Mutations in a minibinder against an archaeal thioredoxin

The target was thioredoxin from Candidatus Hadarchaeia.

Target sequence: MKKVEVFGHGCSKCEFIAKRIMDVLEELNIEGKVEKITEDSKIIERGIILTPAVVVDGVLKCEGRIPTRDEIKNWLR

Starting binder sequence: GPPKYPYRIKIIKVKKDENGNEVREVVKTIYLQTKNGVRPPIKTKKDAEEVLEQLEAQADKFPNYEFVIEEVKQ

All structures and effects on binding described here came from computation, not from experiment.

The first trial changed F to Y at binder position 62, and predicted affinity rose sharply. In its loop, F62 had packed against target D40 and I44. Tyrosine kept that packing and also touched and hydrogen-bonded to target H9. Its hydroxyl probably suited a site where a hydrophobic side chain lies among polar ones. The mutation was carried forward.

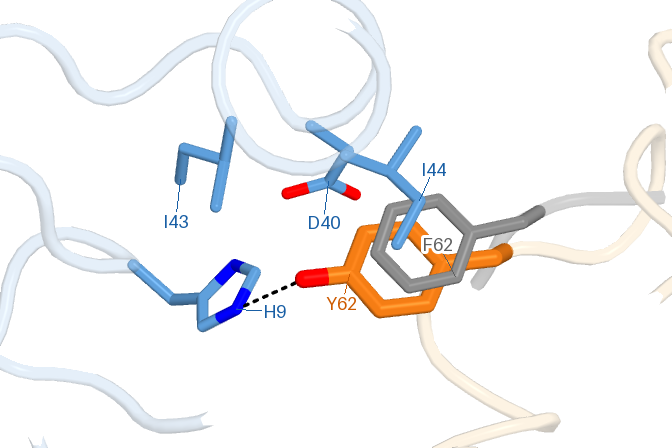
F to Y at position 62 near target H9, D40 and I44, with the old side chain gray, the new one orange and target residues blue. The close-ups each come from a single predicted structure, whose polar contacts are dashed; the description keeps to bonds found in a majority of the models.

Trial 2, V to I at position 27 in the second strand, was predicted to be deleterious relative to the best design so far. Both residues rested against target E45, so the extra carbon found no new partner, while binder T34 stopped packing on target E63. Valine stayed.

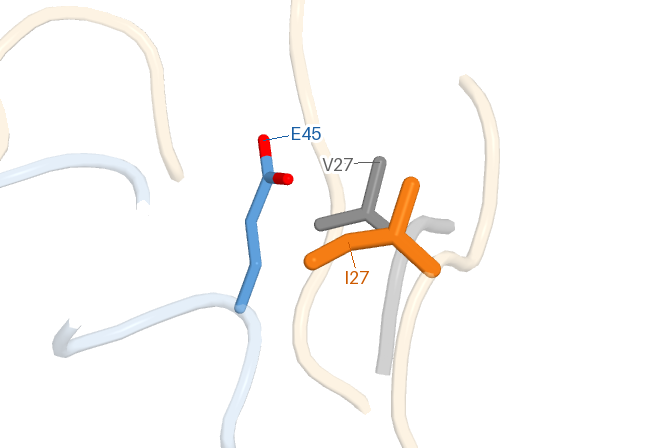
V to I at position 27, beside target E45.

In trial 3, I to P at position 30 was predicted to weaken binding greatly. I30 had covered target G47 and I49, whereas proline touched R46 in a shifted pose. Binder T29 and Y31 picked up contacts, and binder K28 lost its contacts with target R46 and G47. Proline lacks a backbone NH and may have distorted the second strand. It was rejected.

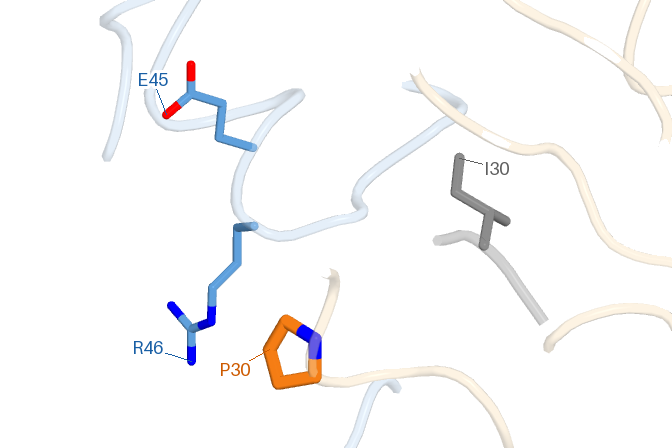
I to P at position 30 near target E45 and R46, with the old binder laid onto the new pose.

Trial 4 changed F to K at position 67, with a strongly negative predicted effect. F67, in the fifth strand, had packed against target I44, and the variant could not be placed reliably on the target. A charged amine was probably a poor substitute at this hydrophobic contact, and phenylalanine remained.

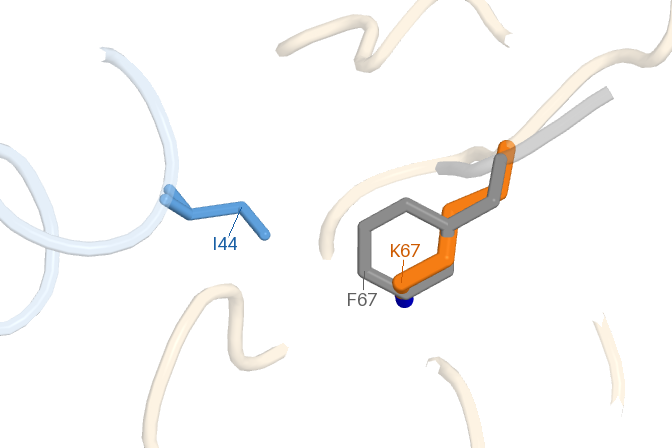
F to K at position 67 near target I44, with the variant laid onto the earlier pose.

Trial 5 combined V to I at position 27 with K to F at position 28, and predicted affinity fell. I27 still touched target E45. F28 lay against target E45, R46 and G47 as lysine had, without placing a positive charge near R46. Removing that possible repulsion did not rescue the isoleucine, already unfavorable alone, and neither mutation was kept.

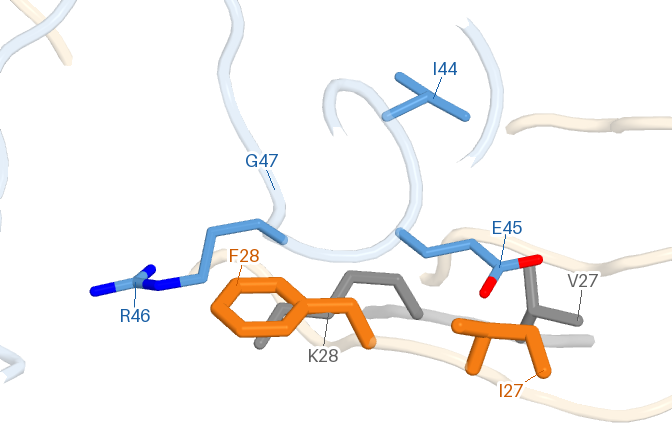
V to I at position 27 and K to F at position 28, near target E45, R46 and G47.

Trial 6 made two mutations in the third strand, L to E at position 32 and T to E at position 34, which together were predicted to be beneficial. L32 had only grazed target I49, and E32 had no persistent partner. Position 34 traded its packing and hydrogen bond with target E63 for packing on L60, while binder V38 settled against target L60, K61 and C62. That new packing may explain the gain, though neither mutation could be credited alone. Both were carried forward.

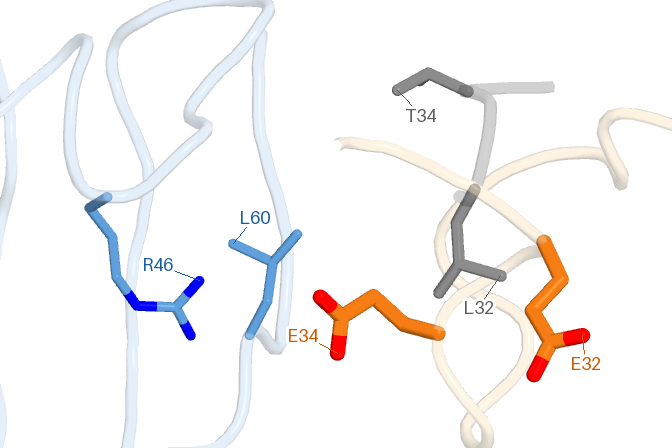
L to E at position 32 and T to E at position 34 near target R46 and L60, with the old binder laid onto the new pose.

In trial 7, V to L at position 27 lowered predicted affinity steeply. Leucine still met target E45, but binder R39 lost its packing on target L60. Since isoleucine had also done worse, the site seemed to prefer the smaller valine, although the local contacts did not show why. V27 was retained.

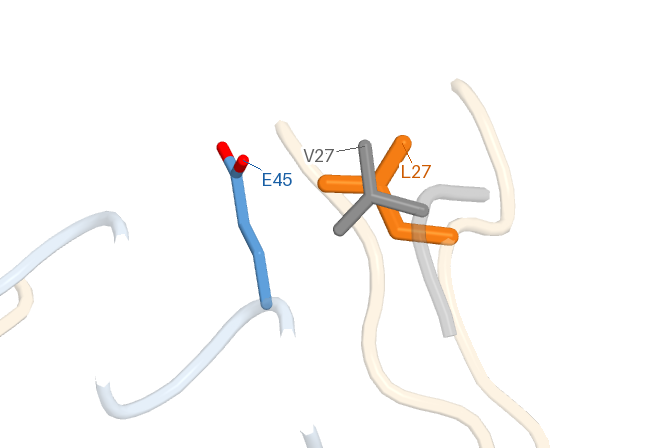
V to L at position 27, beside target E45.

Trial 8, P to E at position 40 in the fourth strand, was predicted to strengthen binding. Neither residue made lasting contact with the target. Elsewhere, binder V38 left target L60, K61 and C62, while binder E34 came to pack on target C62 and R65, hydrogen-bond to the backbone of E63 and form a salt bridge with R65. The benefit was probably indirect, perhaps because removing proline let the nearby chain rearrange. This became the best design so far.

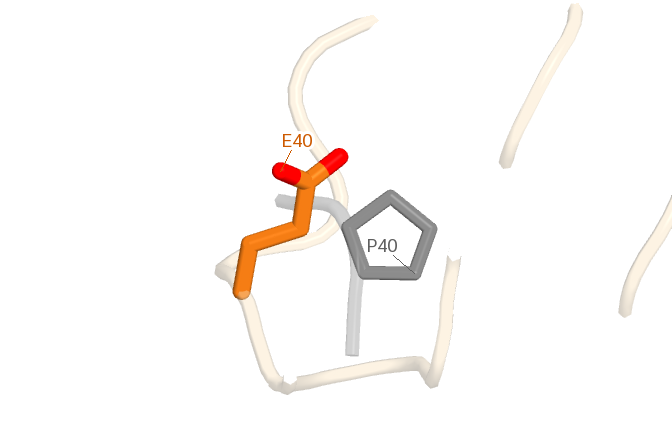
P to E at position 40, with no target residue near enough to be drawn.

Trial 9 paired I to G at position 11 with F to M at position 67, and the predicted effect was strongly negative. I11, in the first strand, and F67 had both pressed against target I44, and no dependable pose emerged without them. Losing a side chain and an aromatic ring probably uncovered that hydrophobic spot, but their shares could not be separated. Both were discarded.

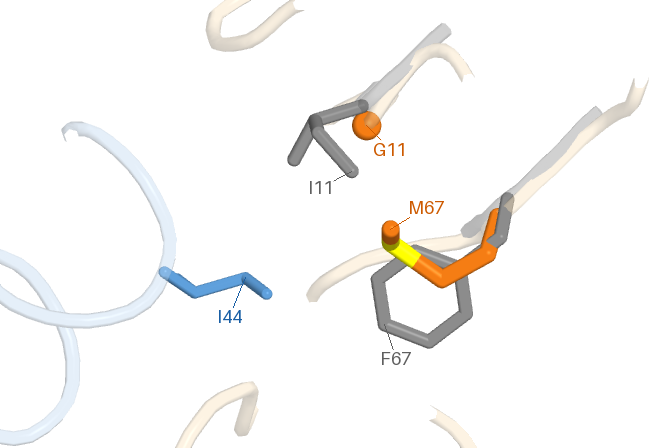
I to G at position 11 and F to M at position 67 near target I44, with the variant laid onto the earlier pose.

Predicted affinity fell in trial 10, which changed Y to F at position 65 in the fifth strand. The ring still packed on target S41, I44 and E45, but the hydrogen bond to E45 went with the hydroxyl. Binder Q58, A59 and Y62 gained contacts, while I11 and K28 lost some. The hydroxyl appeared to help seat this region, so tyrosine stayed.

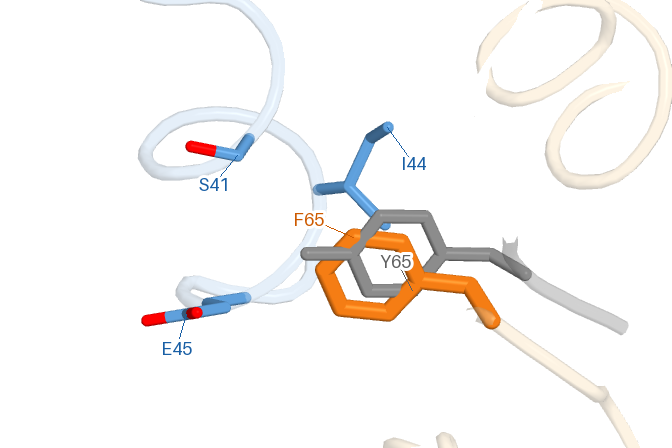
Y to F at position 65, near target S41, I44 and E45.

Trial 11, E to S at position 34 with Y to F at position 62, was predicted to be highly deleterious. Serine touched and hydrogen-bonded to target E63 but gave up the salt bridge with R65. F62 packed on target D40 and I44, as tyrosine had, and also on H9. Binder R39 moved toward target G47 and I49, and binder L55 lost I49. The first trial suggested that removing the hydroxyl contributed, but either mutation could have been costly, and neither was kept.

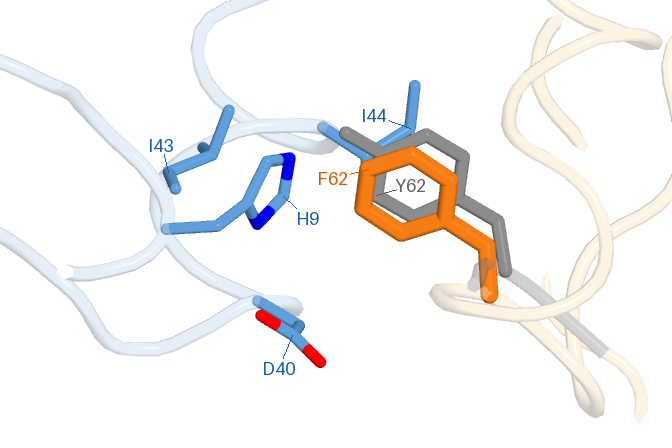
Y to F at position 62, near target H9, D40 and I44.

In trial 12, Q to S at position 54 and Y to K at position 62 were together predicted to weaken binding severely. Q54, in the helix, had lain against target I49 and L50, and Y62 against D40 and I44. The variant had no trustworthy pose. Serine may have been too short and lysine a poor replacement for the ring, but the trial isolated neither. Both were dropped.

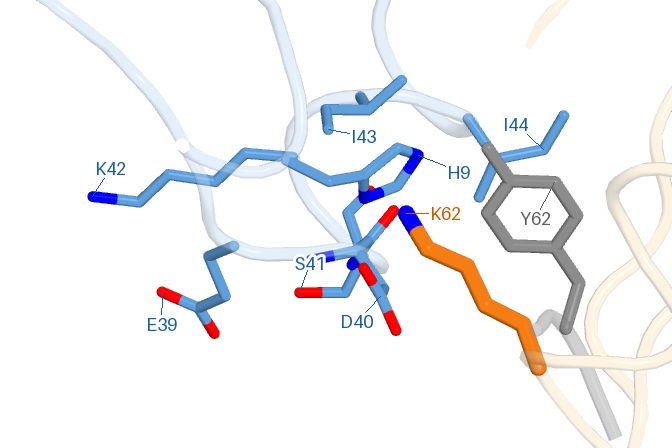
Y to K at position 62 near target H9, D40 and I44, with the variant laid onto the earlier pose.

Trial 13 changed K to E at position 13, and predicted affinity plunged. From the first strand, K13 had formed a salt bridge with target E45, and the variant could not be positioned with confidence. Reversing the charge presumably turned attraction into repulsion. Lysine remained.

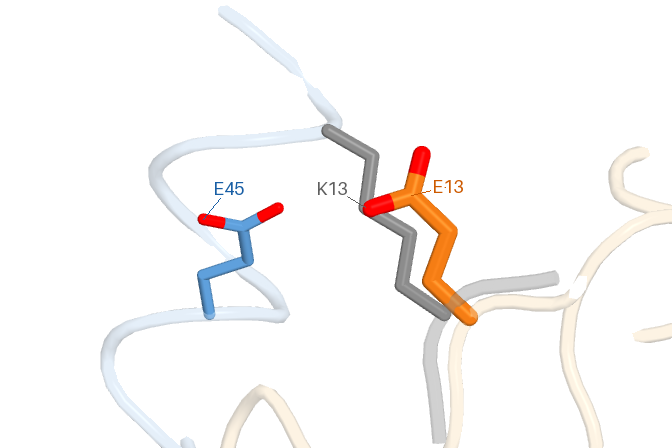
K to E at position 13 near target E45, with the variant laid onto the earlier pose.

Trial 14, K to Q at position 28, was predicted to be neutral. Glutamine preserved the packing on target E45, R46 and G47, removed the like charge near R46 and hydrogen-bonded to the backbone of E45. These apparent advantages brought no clear gain, suggesting that the repulsion had mattered little. K28 was left in place.

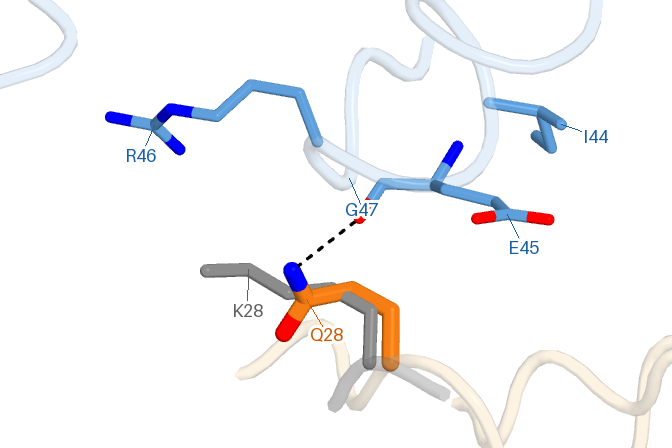
K to Q at position 28, near target E45, R46 and G47.

In trial 15, E to R at position 34 had a large negative predicted effect. Glutamate had engaged target C62, E63 and R65, whereas arginine only brushed L60 through E63. Binder R39 also lost its packing on target L60 and K61 and its salt bridge with E63. A positive charge facing target R65 probably unsettled this whole region, and glutamate stayed.

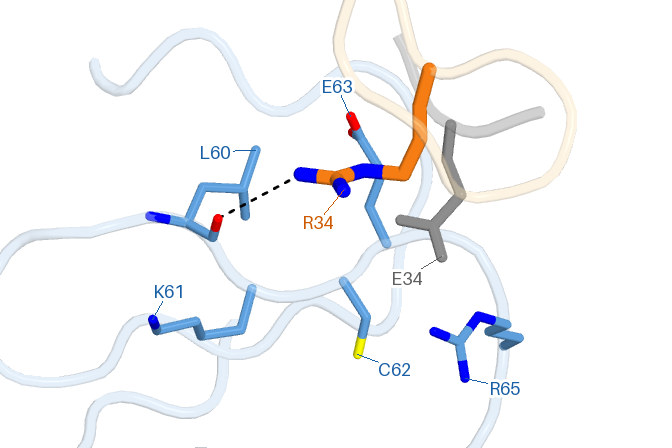
E to R at position 34, near target C62, E63 and R65.

Trial 16 changed I to L at position 30 and was predicted to weaken binding. Both side chains packed on target G47 and I49, so the contacts did not explain the difference. Isoleucine branches close to the backbone and may have suited the strand better than either leucine or proline. It was retained.

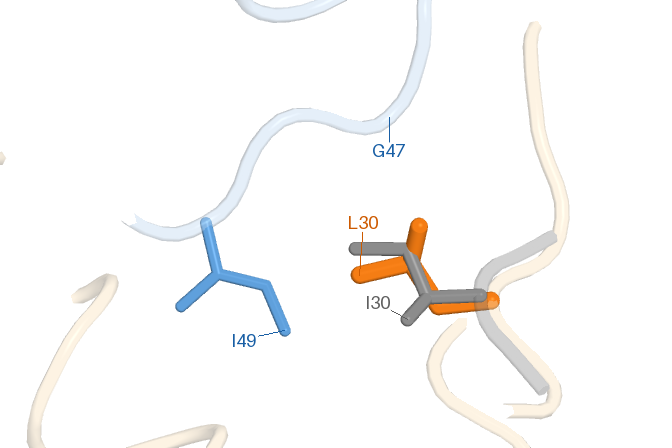
I to L at position 30, near target G47 and I49.

Trial 17, R to T at position 39 in the fourth strand, was predicted to be strongly deleterious. Arginine had packed along target L60 and K61 and paired with E63. The short, uncharged threonine hardly reached L60, and binder E34 stopped packing on target R65. Together with trial 15, this suggested that binder positions 34 and 39 supported each other. The mutation was rejected.

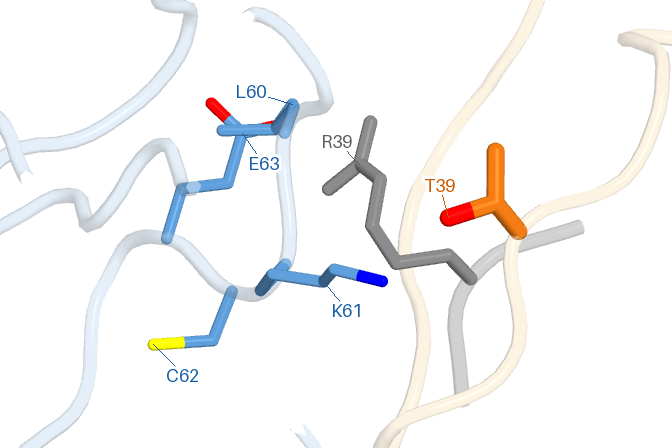
R to T at position 39, near target L60, K61 and E63.

The best design overall came from trial 8 and had much higher predicted affinity than the start. It carried L to E at position 32, T to E at position 34, P to E at position 40 and F to Y at position 62.

Final binder sequence: GPPKYPYRIKIIKVKKDENGNEVREVVKTIYEQEKNGVREPIKTKKDAEEVLEQLEAQADKYPNYEFVIEEVKQ

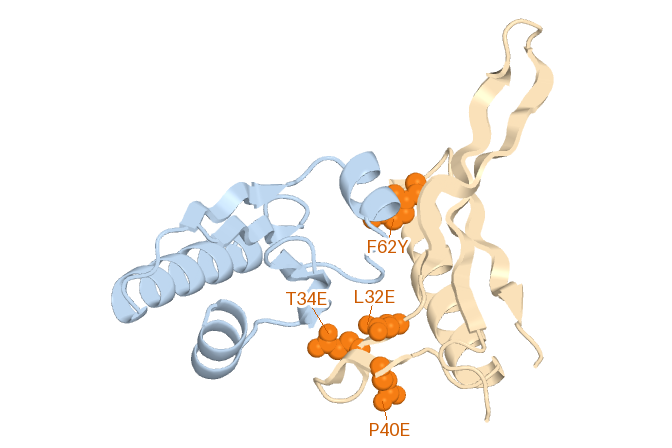
The final complex, with the target pale blue, the binder pale orange and the side chains that differ from the start as orange spheres.

For this target, the predictions favor hydrophobic cover of two isoleucines. Binder I11, Y62, Y65 and F67 surrounded target I44, with tyrosine preferred to phenylalanine at 62 and 65. Binder I30, V51, Q54 and L55 covered target I49, and binder Q58 hydrogen-bonded to its backbone. Around these patches, the predictions favor long side chains of complementary charge: binder K13 for target E45, binder R39 for target E63 and binder E34 for target R65. Position 28 tolerated glutamine, and position 40 did better with glutamate than proline despite having no steady target contact.

The predictions disfavor reversing the charge at binder positions 13 and 34, putting a short, neutral residue at 39 or lysine at 67, and stripping away the packing on target I44. They also argue against enlarging V27 or replacing I30 with leucine or proline, since even conservative changes at those strand positions lowered predicted affinity.